Computed effects of sequential substitutions in a nanobody against a Cetobacterium winged helix-turn-helix regulator

The starting design is a nanobody (VHH) of 113 residues, modelled against a winged helix-turn-helix transcriptional regulator from Cetobacterium; the target chain shown may be one domain of that protein. None of the effects described here has been tested at the bench: structures and outcomes alike are predictions from computer models. Residues in both proteins are numbered sequentially along the chains shown, so nanobody positions do not follow an antibody numbering scheme.

Target sequence: MKIREKYTCPLELAYDILKGKWKMVILYQIHWRGKASLSELENDIVGINQKMLLQHLKELMKFGFVEKYNYEGYPLRVEYFLTENRGKKVVKVLEMMQDIGKEILDEIEK

Starting design sequence: QVQLQESGGGLVQPGGSLRLSCAASGTLNTDFPMGWYRQAPGKERELVASIGRKDSTRYAESVEGRFTISRDNVKNTLYLQMNSLKPEDTAMYYCRDGFSNSWGQGTQVTVSS

Co-folded model of the target and the binder:
Amino acid sequence: MKIREKYTCPLELAYDILKGKWKMVILYQIHWRGKASLSELENDIVGINQKMLLQHLKELMKFGFVEKYNYEGYPLRVEYFLTENRGKKVVKVLEMMQDIGKEILDEIEK
Amino acid sequence: QVQLQESGGGLVQPGGSLRLSCAASGTLNTDFPMGWYRQAPGKERELVASIGRKDSTRYAESVEGRFTISRDNVKNTLYLQMNSLKPEDTAMYYCRDGFSNSWGQGTQVTVSS
Repeated sequence: MKIREKYTCPLELAYDILKGKWKMVILYQIHWRGKASLSELENDIVGINQKMLLQHLKELMKFGFVEKYNYEGYPLRVEYFLTENRGKKVVKVLEMMQDIGKEILDEIEK
Repeated sequence: QVQLQESGGGLVQPGGSLRLSCAASGTLNTDFPMGWYRQAPGKERELVASIGRKDSTRYAESVEGRFTISRDNVKNTLYLQMNSLKPEDTAMYYCRDGFSNSWGQGTQVTVSS
């Protein structure tokens, strides 16, 4: 993702990083697992493929939401987890968005 | 709206076992995570165990090997089997349904001699 030369508000940068079909769901699924392998996340999220998942994880790591852990030994194992500060902070944002979405969905389904 | 009610907490000696239950008022979405959280005095709530799509499970490092999460989709009930309990496990335990973002009111687990 390319950072813009000018922003009206820092909110726009956060939106640019988090926008799209998958990034927020990836973050939330990592939260629910605590730490997650690539295959676990692929199985958790309907419709995503590994290439797209890796691309999004790279961006989320670049911007400090996600880290990966390389387990020593055999066989090679990598897991992803949310960072203590920025990753933990974004979960609170996602929970509020989920509440808003659920309220609207409940109204539509009536 | 799904309502959740926890039960099964209590006072137990170190090394003991408890089984927590979380009964849901309606059908649960099994394609989205549910889990158990706990909150010790003066600490934030932490995710202890989760169960998600296709019954995949995850545990906090501090409880792995000792706790087992499971669910009964006929009874719409989530369980937490807690074995080899330690004083550090003392906390209020909360059930959470991720799909509805609903929380139970909690059940107290106290591990003391």

In its modelled pose, the starting design reaches the target with all three CDR loops and part of its framework. Target Trp32 is at the centre, in contact with binder Pro33 (CDR1), Ser50 (CDR2), Arg96 (CDR3) and the framework residues Tyr37 and Leu47. Ser50 also hydrogen-bonds to the Trp32 backbone. Binder Phe32 lies against target Tyr28, and Pro33 also touches target Gln29. On the CDR2 side, Arg53 hydrogen-bonds to the backbone of target Asn43 and rests on Val46, Ser56 hydrogen-bonds to target Arg33, and Arg58 forms salt bridges with target Glu40 and Glu79 although target Arg33, of like charge, is close by. On the CDR3 side, Arg96 pairs with target Glu95 and hydrogen-bonds to Tyr28, the backbone of Gly98 hydrogen-bonds to target Gln98, and Asn101 hydrogen-bonds to target Asp99.

Each variant below is built on the parent, meaning the best design so far, and is compared with it. A variant becomes the new parent only if it is predicted to improve on the old one.

The first variant carries S100R in CDR3 and is predicted to be harmless, ranking level with the parent, which is retained. Ser100 makes only slight contact with target Lys102, whereas Arg100 forms a salt bridge with target Glu109. The opposite charges explain the new contact, but it brings no predicted gain, perhaps because it lies at the margin of the interface.

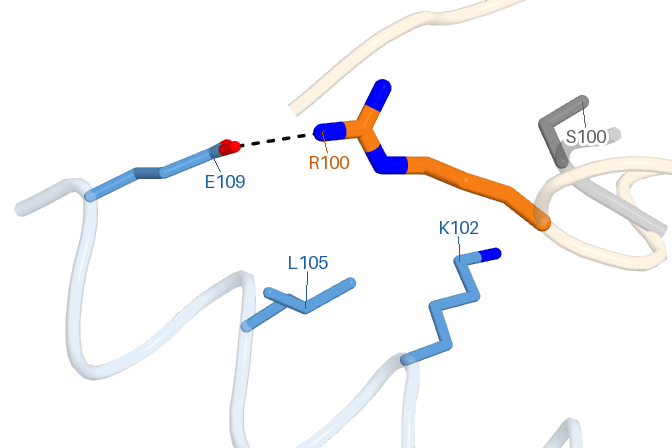
Close-up of S100R with target residues Lys102, Leu105 and Glu109; the old side chain is gray, the new one orange and the target's residues blue. These views use one predicted model apiece and draw its polar contacts as dashes; a bond that most other predictions lack is treated as absent in the text.

P33V in CDR1 and S50R in CDR2 are introduced together, and the pair is predicted to be severely harmful; the parent stays. Pro33 lies against target Gln29 and Trp32, and Ser50 hydrogen-bonds to the Trp32 backbone. With both changed, the model no longer places the binder reliably. Arginine is much larger than serine and carries a charge, so crowding at position 50 is a plausible cause, but the two substitutions are not separated.

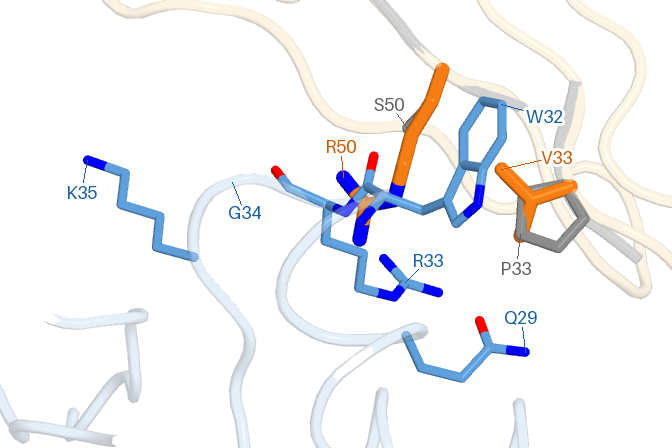
Close-up of P33V and S50R, with the variant laid onto the earlier design's pose and target residues Gln29, Trp32, Arg33, Gly34 and Lys35 drawn.

G35F, in CDR1, is predicted to be severely harmful, and the parent is unchanged. Gly35 has no side chain and only grazes target Trp32. Phenylalanine puts a large, nonpolar ring at this point, and the model loses a dependable pose. The likeliest reading is that a group of this size does not fit so near Trp32.

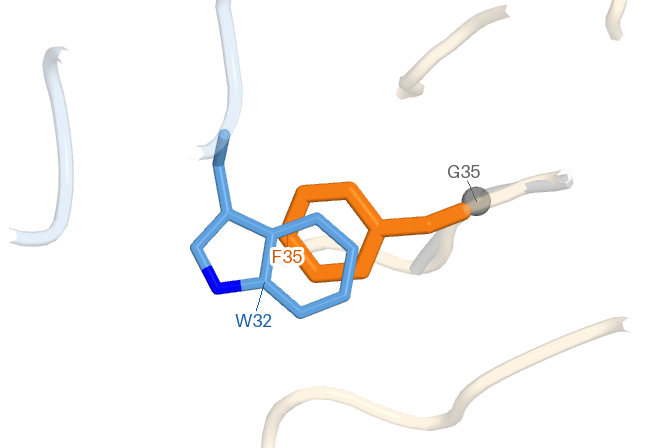
Close-up of G35F, with the variant laid onto the earlier design's pose and target residue Trp32 drawn.

A variant combining T57S in CDR2 with R96P in CDR3 is predicted to be severely harmful, so the parent is kept. Thr57 has only a light contact with target Arg33. Arg96 does far more, with its salt bridge to target Glu95, its hydrogen bond to Tyr28 and its contact with Trp32. Proline has no charge with which to replace that salt bridge, which may be why the predicted pose becomes unreliable, although T57S is not tested apart from it.

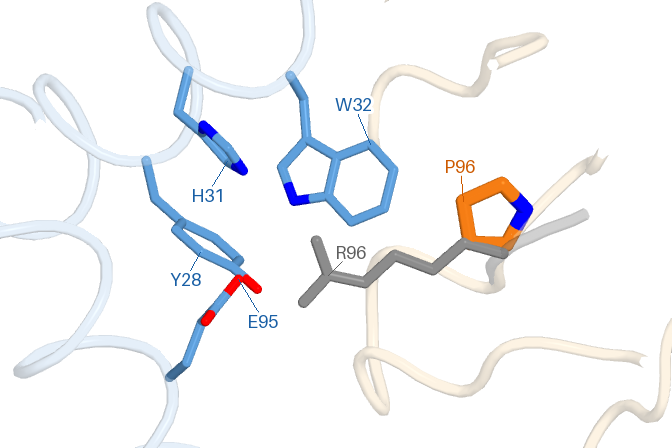
Close-up of R96P with target residues Tyr28, His31, Trp32 and Glu95.

F99W, in CDR3, is predicted to be helpful, and this variant becomes the parent. Phe99 touches target Gln98 only lightly; Trp99 hydrogen-bonds to Gln98 through its own backbone. Elsewhere, Arg53 gives up its contact with target Val46. The substitution keeps an aromatic side chain and enlarges it, and the broader ring may help settle the loop against the target.

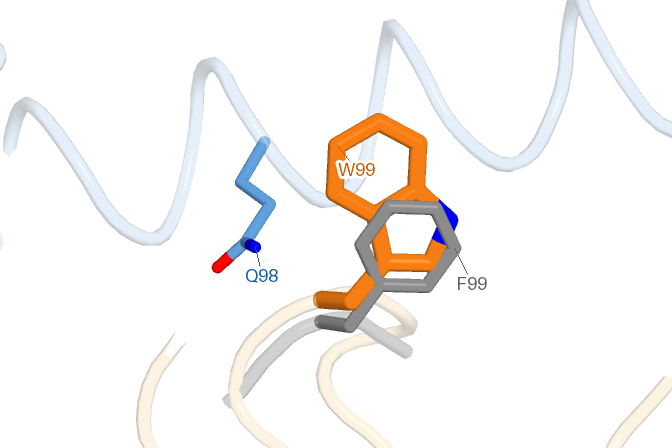
Close-up of F99W with target residue Gln98.

With F32W in CDR1, the variant is predicted to be harmless, no better and no worse than the parent, which remains in place. Phe32 lies against target Tyr28, and Trp32 of the binder does the same, while Arg53 regains its contact with target Val46. One aromatic side chain replaces another, which probably explains why so little changes.

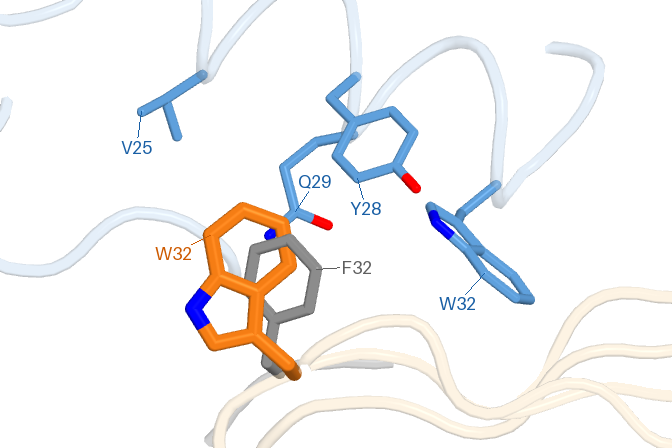
Close-up of F32W with target residues Val25, Tyr28, Gln29 and Trp32.

S56T, in CDR2, is predicted to be harmful, and the parent stands. Serine and threonine both hydrogen-bond to target Arg33 in the models, so the listed contacts do not explain the loss. Threonine is slightly larger than serine, and a tight fit here is one possibility.

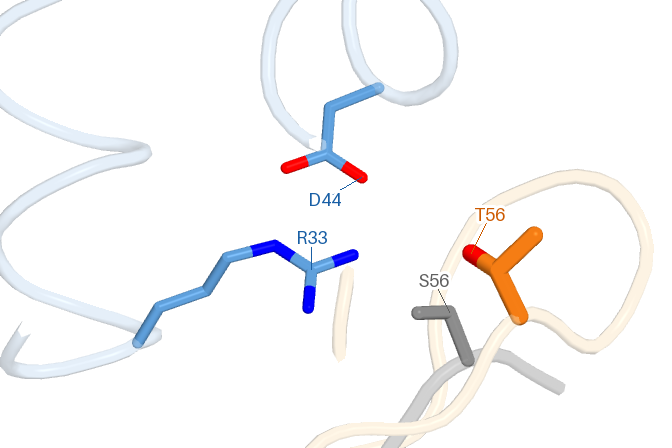
Close-up of S56T with target residues Arg33 and Asp44.

G98N, in CDR3, is predicted to be severely harmful, and the parent is not replaced. Gly98 contributes through its backbone, which hydrogen-bonds to target Gln98. Once asparagine is present, the model gives no trustworthy placement. Glycine is the smallest and most flexible residue, so the added side chain may prevent the loop from taking the shape that this contact needs.

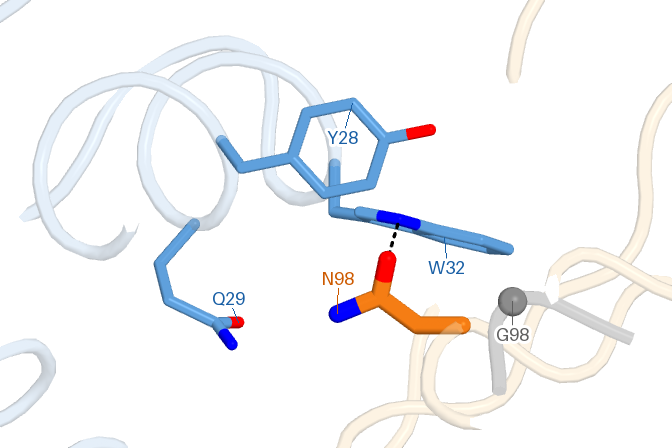
Close-up of G98N with target residues Tyr28, Gln29 and Trp32.

P33N in CDR1 and G52A in CDR2 are made together, and the pair is predicted to be helpful; this variant is the new parent. Pro33 touches target Gln29 and Trp32. Asn33 keeps the Trp32 contact and adds a hydrogen bond to Gln29, as suits a polar side chain facing another. Gly52 has no lasting target contact, and Ala52 only brushes target Arg33 and Asp44. The gain comes despite losses: Phe32 leaves Tyr28, and Tyr37 gives up a hydrogen bond to target His31 and its contact with Trp32. The contacts point towards Asn33, but the shares of the two substitutions remain unknown.

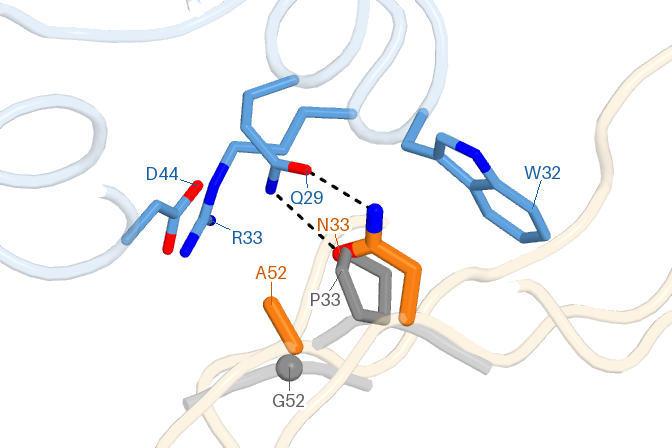
Close-up of P33N and G52A with target residues Gln29, Trp32, Arg33 and Asp44.

R58N in CDR2 is paired with D97K in CDR3, and the combination is predicted to be severely harmful, leaving the parent as it was. Arg58 holds salt bridges with target Glu40 and Glu79 and a hydrogen bond to the Lys35 backbone; Asp97 touches target Trp32 only lightly. The model finds no dependable pose for the double variant. Asparagine is uncharged and cannot replace the salt bridges, but this variant alone does not show which substitution does the damage.

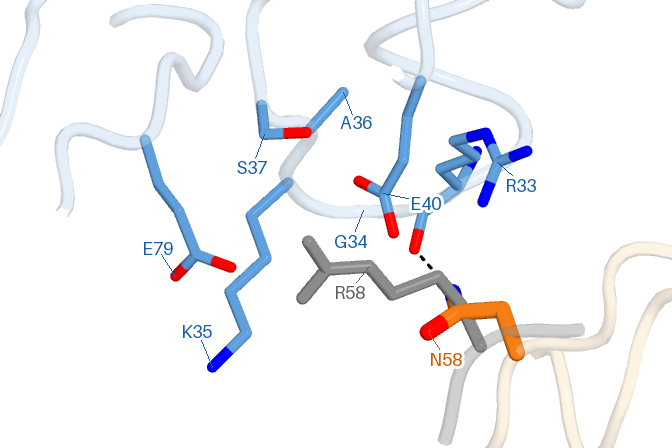
Close-up of R58N with target residues Arg33, Gly34, Lys35, Ala36, Ser37, Glu40 and Glu79.

D97K in CDR3, now on its own, is predicted to be severely harmful, and the parent is retained. The substitution is therefore enough by itself to cost the model its reliable pose, and the effect of R58N in the preceding pair stays unresolved. Because Asp97 has so little contact with the target, the interface does not explain the size of the effect. The reversal of charge may instead disturb the binder's own CDR3.

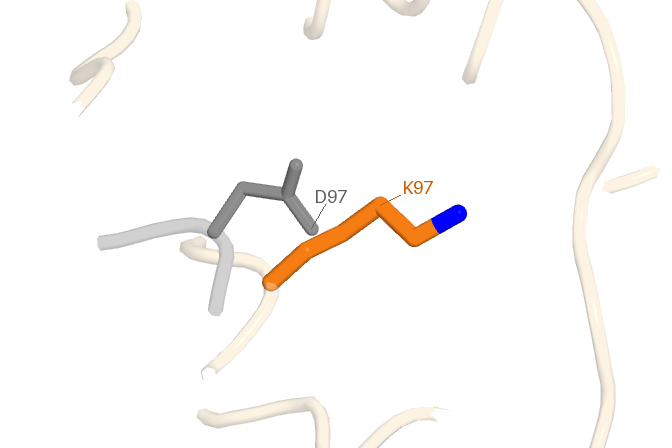
Close-up of D97K, with no target residue close enough to be drawn.

N101K, at the end of CDR3, is predicted to be harmful, and the parent is not displaced. In this parent, Asn101 lies lightly among target Tyr28, Glu95, Gln98 and Asp99. Lys101 gains a salt bridge with Asp99 and a hydrogen bond to the Glu95 backbone, and Arg53 again meets Val46. In exchange, the Arg96 salt bridge to Glu95, the Trp99 backbone hydrogen bond to Gln98 and the Ser50 hydrogen bond to the Trp32 backbone all disappear. The new positive charge probably gains its own contacts at the expense of established ones.

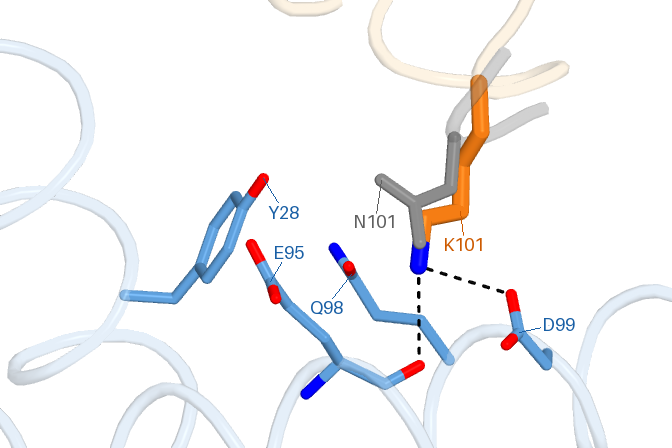
Close-up of N101K with target residues Tyr28, Glu95, Gln98 and Asp99.

N33H in CDR1 and R58L in CDR2 are tried together, and the pair is predicted to be severely harmful; the parent carries on. Asn33 supplies the hydrogen bond to target Gln29, and Arg58 the salt bridges to Glu40 and Glu79. No credible pose survives the double change. Leucine is nonpolar and cannot satisfy two acidic residues, which is a likely contributor, though N33H is not tested alone.

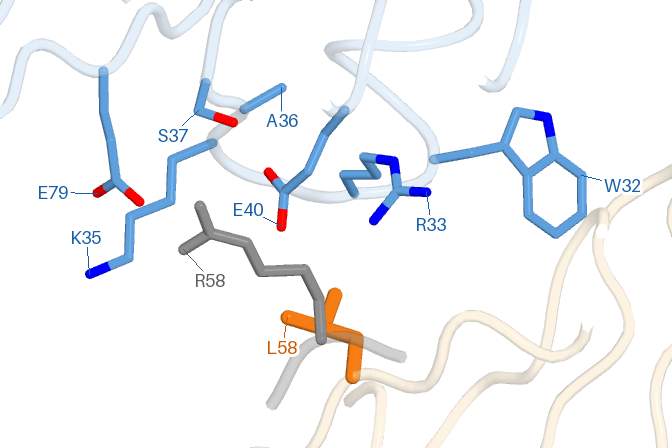
Close-up of R58L with target residues Trp32, Arg33, Lys35, Ala36, Ser37, Glu40 and Glu79.

F32K, in CDR1, is predicted to be severely harmful, and the parent is kept. Phe32 now makes light contact with target Gln29 and Gln98, while Lys32 has no stable partner. Arg53 and Ser100 pick up contacts, but Ser50 loses its hydrogen bond to the Trp32 backbone and Trp99 leaves target Lys102. Replacing an aromatic ring with a flexible, charged chain that finds no partner is a reasonable explanation.

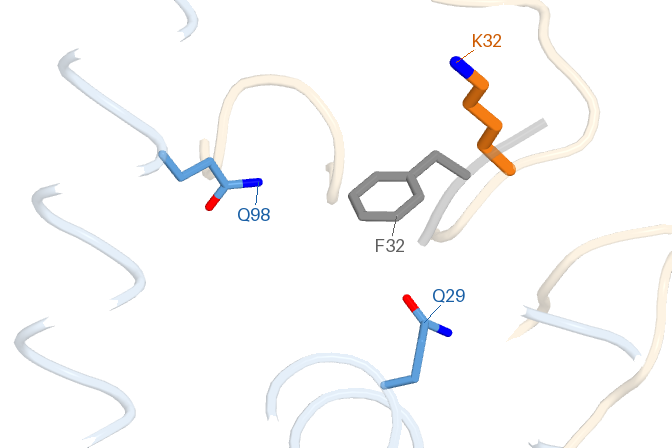
Close-up of F32K with target residues Gln29 and Gln98.

S56R in CDR2 and R96S in CDR3 together are predicted to be severely harmful, and the parent remains. Arg56 loses the hydrogen bond to target Arg33 and lies against Asn43 instead. Ser96 hydrogen-bonds to target Trp32 but cannot form the salt bridge with Glu95 that Arg96 makes. The whole pose shifts, and Ser50 loses its hydrogen bond to the Trp32 backbone. The lost charge pair is a likely factor, but the shares of the two substitutions cannot be separated.

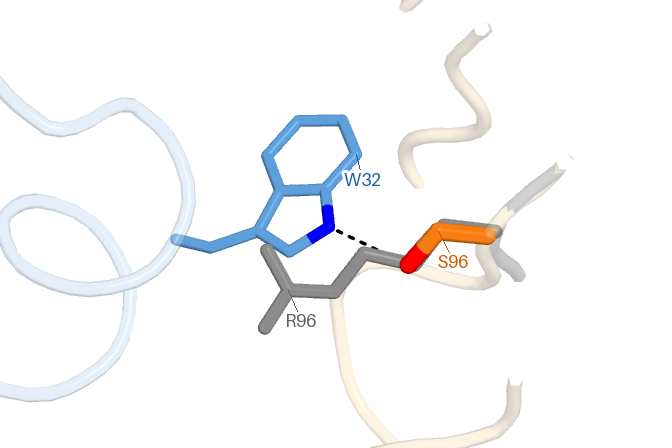
Close-up of R96S, with the old binder laid onto the new pose and target residue Trp32 drawn.

S56Y, in CDR2, is predicted to be severely harmful, and the parent does not change. Ser56 offers a small polar group that hydrogen-bonds to target Arg33. With tyrosine the model cannot settle on a pose, and the bulk of the ring is the simplest explanation.

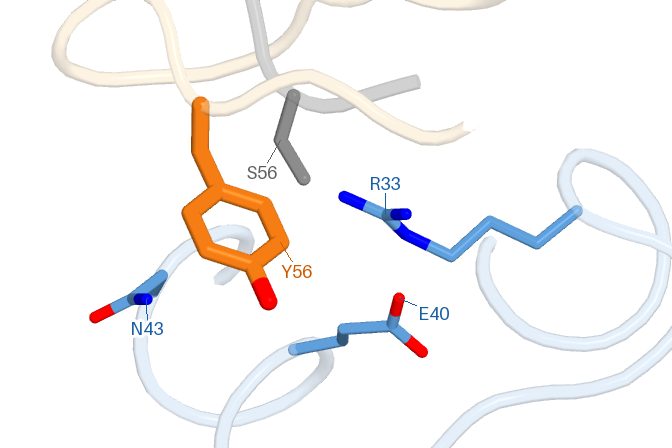
Close-up of S56Y with target residues Arg33, Glu40 and Asn43.

F32E in CDR1 is combined with G98N in CDR3, and the variant is predicted to be severely harmful; the parent holds. Phe32 touches target Gln29 and Gln98 lightly, and Gly98 provides its backbone hydrogen bond to Gln98. No reliable pose results. G98N already has this effect alone in an earlier parent, so the pair says little about glutamate at position 32.

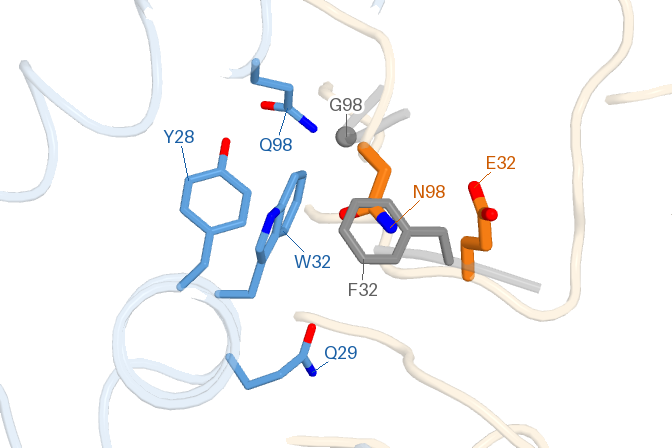
Close-up of F32E and G98N with target residues Tyr28, Gln29, Trp32 and Gln98.

G35N, in CDR1, is predicted to be helpful, and the variant becomes the parent. Gly35 only grazes target Trp32, whereas the side chain of Asn35 hydrogen-bonds to the Trp32 backbone and lies against the residue. Arg58 gives up its contact with target Arg33. Asparagine is polar and of moderate size, which probably lets it use this space without crowding it.

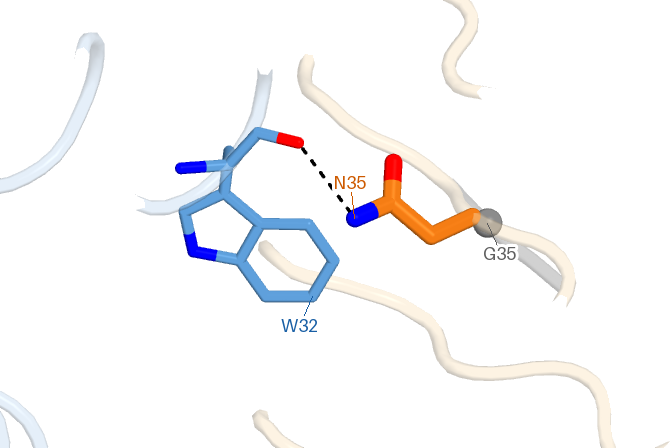
Close-up of G35N with target residue Trp32.

This last parent is the best design overall. It carries P33N, G35N, G52A and F99W, and relative to the starting design the combined change is predicted to be strongly helpful, with a confidently modelled interface.

Final design sequence: QVQLQESGGGLVQPGGSLRLSCAASGTLNTDFNMNWYRQAPGKERELVASIARKDSTRYAESVEGRFTISRDNVKNTLYLQMNSLKPEDTAMYYCRDGWSNSWGQGTQVTVSS

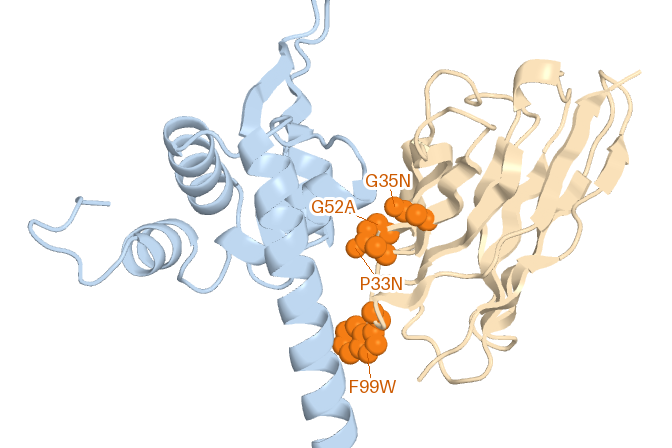
The whole final complex, with the target in pale blue, the binder in pale orange and the side chains that differ from the start shown as orange spheres.

Taken together, the predictions favor a binder that surrounds target Trp32 with small or medium polar side chains and anchors itself on the acidic residues to either side. At position 35, asparagine is favored and phenylalanine is not, each tested alone. Asparagine at 33 suits Gln29 and Trp32, though its gain is shared with G52A. Ser50 reaches the Trp32 backbone, and arginine there appears only in a failed pair. Position 56 is best left as serine: threonine and tyrosine both do worse alone. Arginines at 58 and 96 face Glu40, Glu79 and Glu95, and every variant that removes either one fares much worse, always alongside a second substitution. In CDR3, the predictions favor glycine at 98, tryptophan at 99, asparagine rather than lysine at 101, and aspartate rather than lysine at 97, the last for reasons the contacts do not show. Position 32 accepts either aromatic residue tested but not lysine, and position 100 tolerates arginine without benefit. What to avoid, on this evidence, is bulk at 35 and 56, any side chain at 98 like the asparagine tested, and new positive charge at 32, 97 or 101.